User: The target is a CASTOR ACT domain-containing protein, possibly just one domain of it.

Target sequence: MARMTLAVHSQLYSIHSFSPDASIAAEIFQQDMFFVGKTKDELSVVVPAELNLDSLEEESNWRCIEVIGPLGFSMTGILASVSGALADADISIFAISTFDTDYILVKRDKLSKAIIALKKKNYQITEY

Starting nanobody, numbered sequentially along the chain: EVQLVESGGGLVQAGGSLRLSCVASGITFDNTMRAWYRQPPGNERDWVATIKREITIYADSVKGRFTVSRDNAKNTLYLQMNSLEPEDTATYYCWDQRYDIWGQGTLVTVSS

Model: All structures and outcomes here are computed predictions, not laboratory measurements.

User: The first candidate is I57N. The binder's I57, in CDR2, rests against target T5 and G69. Is the edit affinity-enhancing, affinity-reducing or neutral?

Model: Strongly affinity-reducing, by prediction. The complex has no reliable pose, so new contacts can't be assigned. A polar amide may be a poor substitute for isoleucine's nonpolar surface.

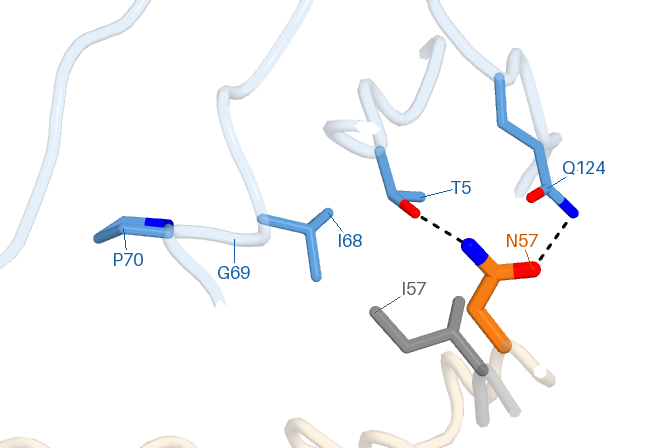
I57N near target T5, G69 and P70, with the old side chain gray, the new one orange and target residues blue. Only one of the repeated predictions is pictured each time, with dashes for its possible hydrogen bonds; a bond that most other predictions lack is treated as absent in the text.

User: Would I57Q, at the same spot beside target T5 and G69, compromise the binder's hold?

Model: Yes, the predicted hold weakens greatly, and the pose is again uncertain. Both amide lengths fare badly, suggesting that this position needs hydrophobic character. The starting design remains the parent.

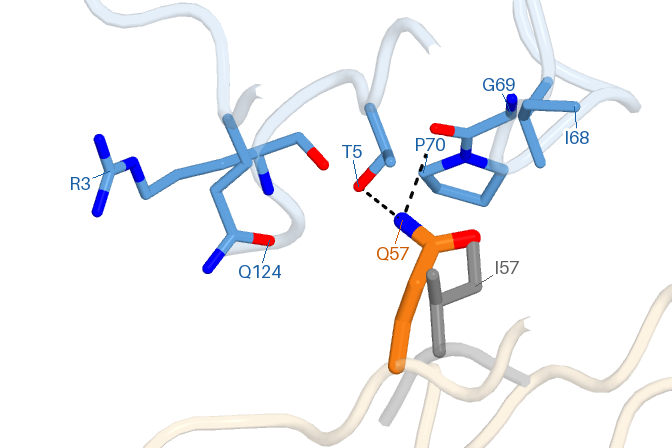
I57Q near target T5, G69 and P70.

User: Is R53K+E54G an upgrade for binding? Both CDR2 residues lean on target Y128.

Model: No, it's a predicted downgrade. K53 still meets Y128, but G54 has no lasting contact. Losing that side chain or loosening the loop could be responsible, though the two edits can't be separated.

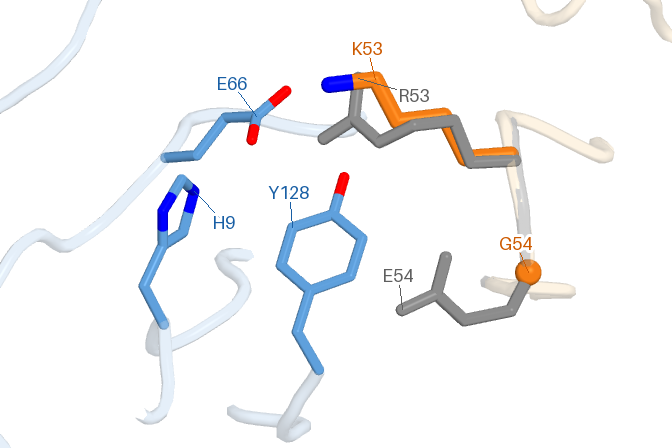
R53K+E54G with target H9, E66 and Y128.

User: How would you classify R53F+R98V? Binder R53 touches target Y128, while R98, in CDR3, lies against target F99 and forms a salt bridge with D100.

Model: Affinity-reducing in the prediction. F53 stays against Y128 and binder Q97 adds contact with D100, but V98 loses both partners. The missing salt bridge is a plausible cause, although neither edit is isolated.

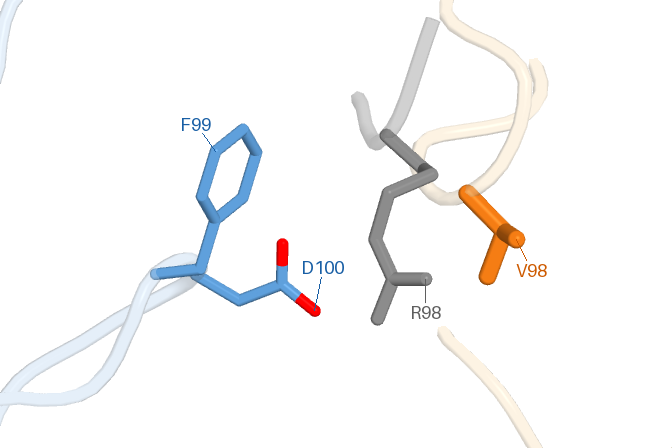
R98V with target F99 and D100.

User: Would M33N+K52H compromise the hold? Binder M33, in CDR1, touches target I68 and L71, and K52, in CDR2, makes a salt bridge with target E66.

Model: Unlikely; the hold is predicted to tighten, and this becomes the parent. N33 hydrogen-bonds to the backbone of I68, while H52 hydrogen-bonds to E66 and rests against I68. Binder Y37 and Q97 also gain contact with target G72 and D100, respectively. The pair may fit the target strand holding E66 and I68 better, but neither edit alone can take the credit.

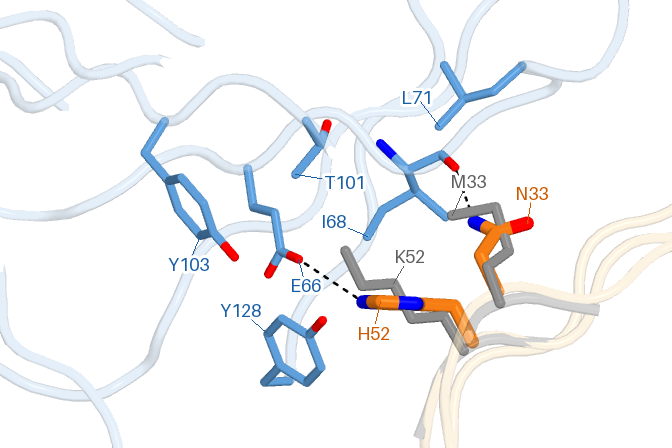
M33N+K52H with target E66, I68 and L71.

User: Is W95S an upgrade over this parent? The binder's W95, in CDR3, covers target L71 and G72.

Model: No, binding is predicted to weaken. S95 makes no stable contact, binder Y37 leaves G72, and Q97 gives up target D100 for P70. New contacts from binder T32 and R98 don't compensate. The large ring probably supports the fit around this target loop.

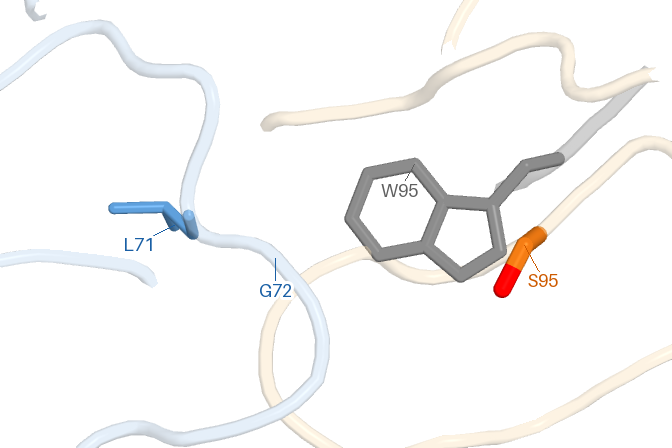
W95S with target L71 and G72.

User: How does R53Y classify? In the parent, R53 has a salt bridge to target E66 and both touches and hydrogen-bonds to target Y128.

Model: Neutral, by prediction, so the parent stays. Y53 only grazes Y128. Binder H52 gains contact there, while E54 loses it and R98 loses target F99. Arginine's bonds at 53 appear dispensable.

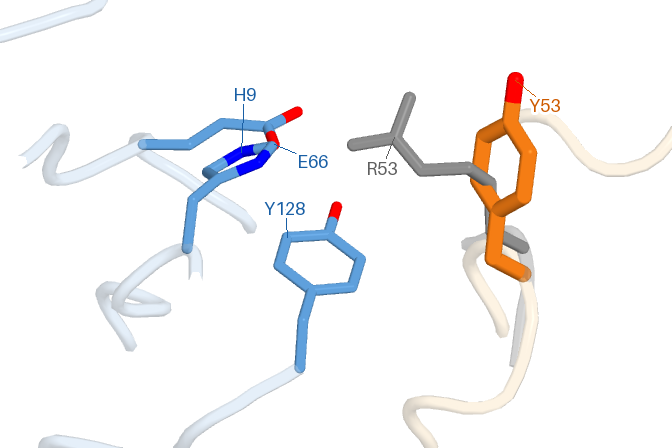
R53Y with target H9, E66 and Y128.

User: Would R98I compromise the hold? Binder R98 lies along target F99 and D100 and pairs with the latter's charge.

Model: Yes, the modelled hold weakens. I98 touches both residues but cannot form the salt bridge. Nonpolar contact alone seems insufficient beside this aspartate.

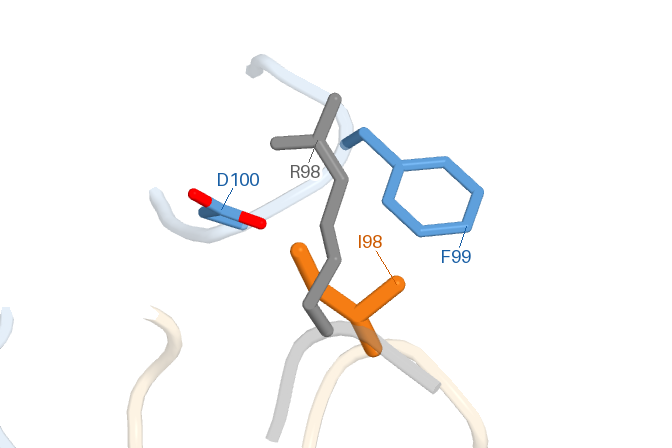
R98I with target F99 and D100.

User: Is N33V an upgrade? Binder N33 hydrogen-bonds to the backbone of target I68.

Model: No, it's a predicted downgrade. V33 has no consistent contact, and binder Q97 loses some contact with target D100, although framework R45 reaches target F73. Valine's side chain cannot hydrogen-bond, which likely explains the loss.

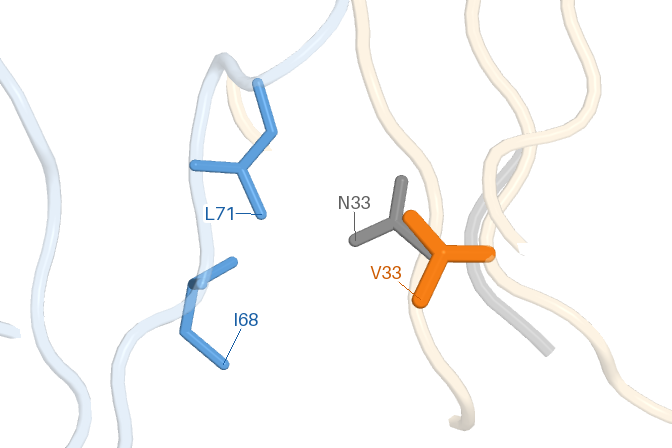
N33V with target I68 and L71.

User: How would you classify R98H, replacing the arginine that touches target F99 and forms the salt bridge with D100?

Model: Affinity-enhancing in the prediction, making it the new parent. H98 lies against both residues and hydrogen-bonds to D100, and binder R45 gains contact with target F73. A full positive charge seems unnecessary when a compact ring provides both surface contact and a polar bond.

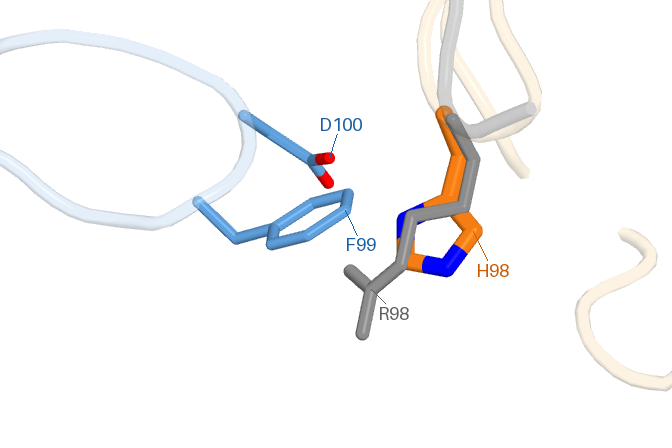
R98H with target F99 and D100.

User: Would N33T compromise the hold, given binder N33's bond to the target I68 backbone?

Model: Yes, a weaker hold is expected. T33 makes no persistent contact. Threonine can hydrogen-bond, but its short, branched side chain probably can't reach that backbone as asparagine does.

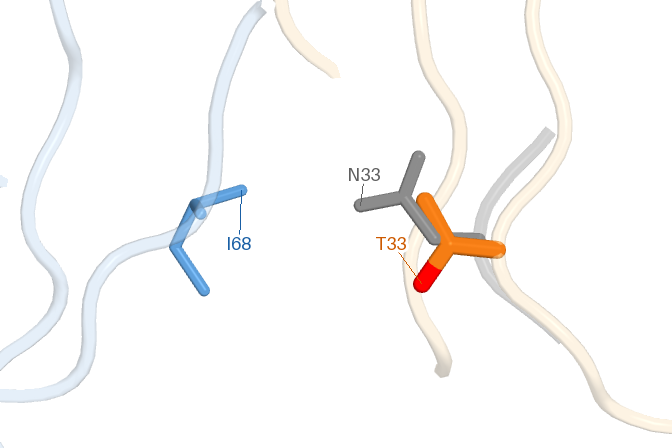
N33T with target I68.

User: Is Q97N an upgrade? Binder Q97, in CDR3, touches target L71 and D100 and hydrogen-bonds to the D100 backbone.

Model: Yes, it's a predicted upgrade and becomes the parent. N97 keeps the backbone bond but sheds the other contacts. The shorter amide might make that bond with less flexibility or crowding, though the contacts alone don't explain the gain.

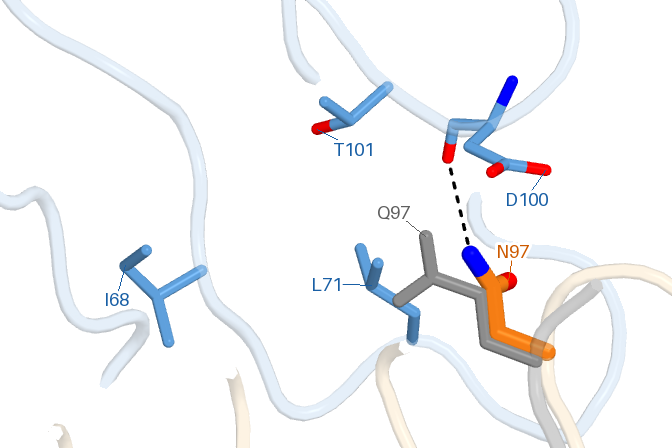
Q97N with target L71, D100 and T101.

User: How does T28I classify? Binder T28, in CDR1, has no regular contact with the target.

Model: Neutral, by prediction, and it isn't kept. I28 also stays clear of the target, which probably explains the outcome. Binder H52 loses a hydrogen bond that it makes to target Y128 in the parent, at no evident cost.

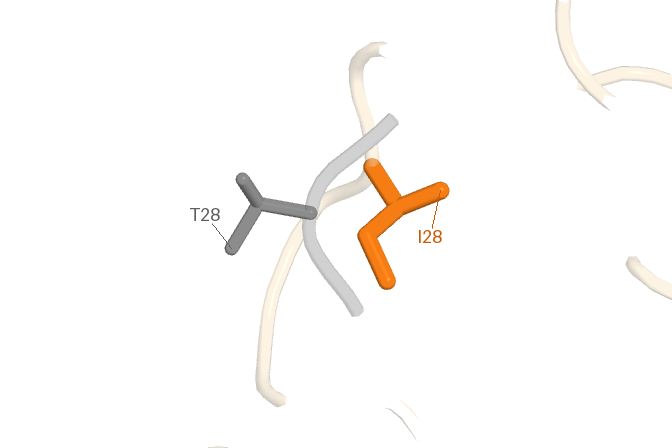
T28I, with no target residue near enough to draw.

User: Would N33H+E54S compromise the hold? Binder N33 bonds to the target I68 backbone, and E54 rests on target Y128.

Model: Yes, severely, according to the prediction. H33 keeps the backbone bond, touches target L71, D100 and T101, and hydrogen-bonds to D100, while S54 only brushes Y128. Binder N97 and H52 lose their bonds to D100 and Y128, and Y37 shifts its backbone bond from G72 to L71. The larger histidine may displace useful interactions despite adding its own, but E54S could also be responsible.

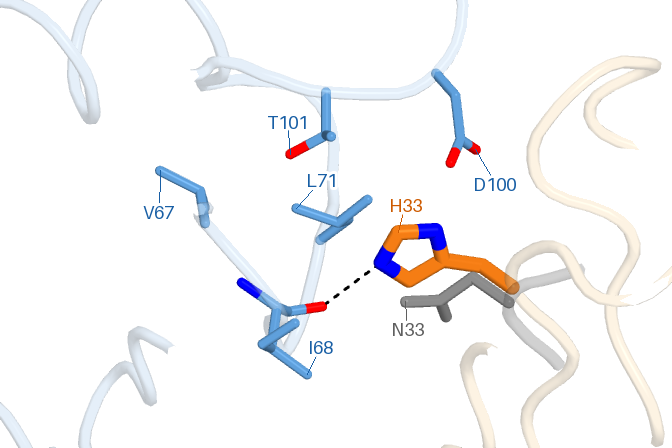
N33H with target I68, L71, D100 and T101.

User: Is H98N an upgrade? Binder H98 touches target F99 and D100 and hydrogen-bonds to D100.

Model: No, it's a large predicted downgrade. N98 retains only F99, and binder H52 loses its bond to target Y128. Polarity alone seems inadequate, with the side chain also needing the reach and shape to engage D100.

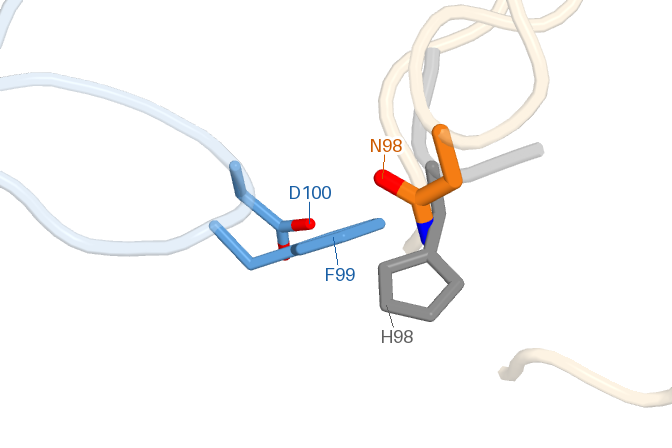
H98N with target F99 and D100.

User: How would you classify R53H? Binder R53 still has its salt bridge to target E66 and its contact and hydrogen bond with Y128.

Model: Neutral in the prediction, leaving the parent unchanged. H53 hardly meets Y128 and binder E54 loses it, while binder D60 gains a salt bridge with target R3. As with tyrosine, the position appears tolerant.

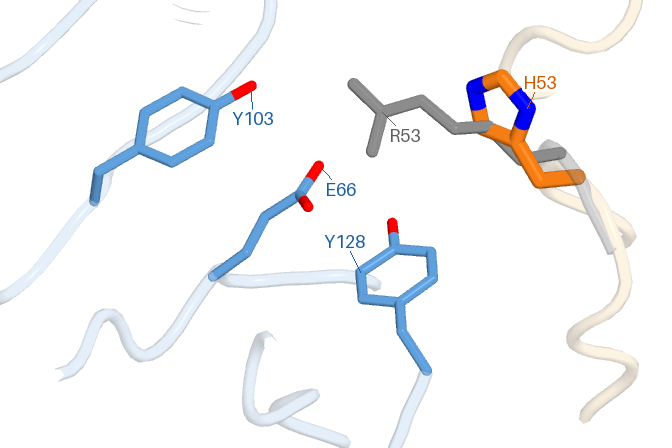
R53H with target E66, Y103 and Y128.

User: Would I55G compromise the hold? Binder I55, in CDR2, nestles among target I68, T126 and Y128.

Model: Yes, the predicted hold drops sharply. G55 has no stable contact, and the binder adopts a different pose. Isoleucine probably anchors CDR2 on this patch, whereas glycine leaves it uncovered and makes the loop more flexible.

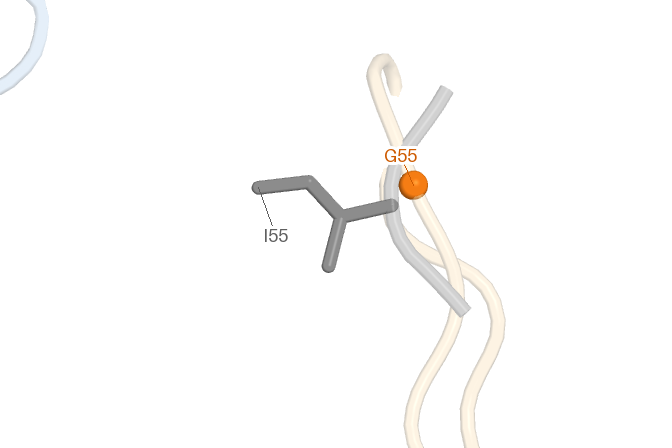
I55G with the old binder overlaid on the new pose and no target residue near enough to draw.

User: Is T50S+H98L an upgrade? Binder T50, in CDR2, lightly contacts target I68 and P70, while H98 touches target F99 and hydrogen-bonds to D100.

Model: No, it's a large predicted downgrade. S50 loses its light contacts, and L98 keeps only F99. Binder Y37 leaves target F73 and moves its backbone bond from G72 to L71, and H52 loses its bond to Y128. Losing D100 fits the other results at 98, but T50S may contribute.

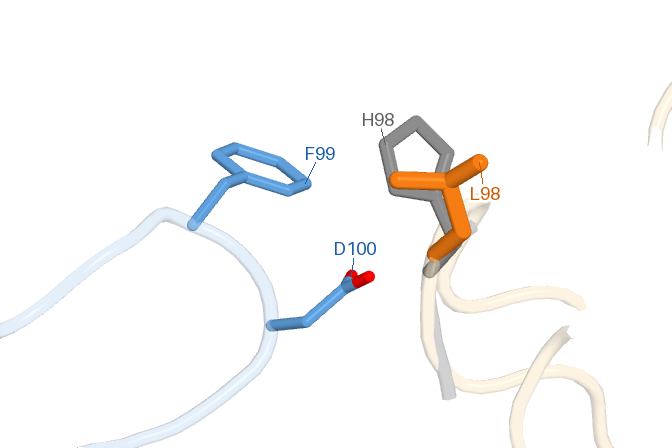
H98L with target F99 and D100.

User: Which design is best overall, and what does this target want from a binder?

Model: The best carries M33N+K52H+Q97N+R98H. It is predicted to bind far better than the starting design, with a confidently modelled interface.

Final sequence: EVQLVESGGGLVQAGGSLRLSCVASGITFDNTNRAWYRQPPGNERDWVATIHREITIYADSVKGRFTVSRDNAKNTLYLQMNSLEPEDTATYYCWDNHYDIWGQGTLVTVSS

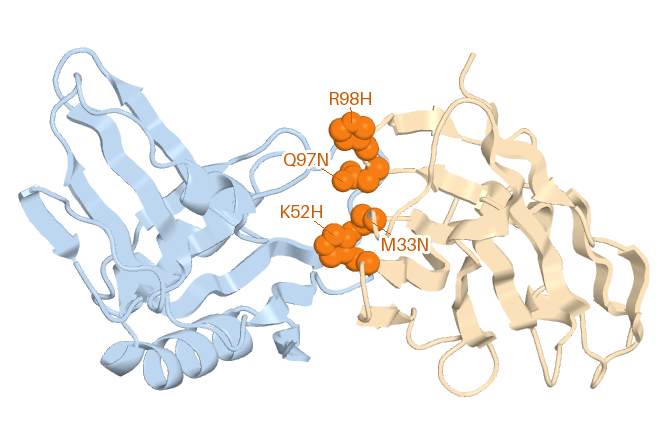
The final complex, with the target pale blue, the binder pale orange and side chains that differ from the start as orange spheres.

The predictions favor hydrophobic anchors combined with well-placed hydrogen bonds. The anchors are binder I55 against target I68, T126 and Y128, I57 against T5 and G69, and W95 over L71 and G72. Binder framework residues Y37, R45 and W47 add contacts along the target's P70 to F73 loop, though none is edited here.

For polar contacts, they favor asparagine at binder 33 for the target I68 backbone and at 97 for the D100 backbone. Histidine is preferred at 98, where it touches F99 and bonds to D100. Histidine at 52 bonds to target E66 and Y128, but its benefit is seen only together with M33N. Binder positions 28 and 53 tolerate the single edits tried.

The predictions argue against amides at 57, stripping bulk from 55 or 95, short branched residues at 33, and any residue at 98 that gives up the polar bond to target D100. Shrinking E54 is also suspect, although it occurs only alongside other edits.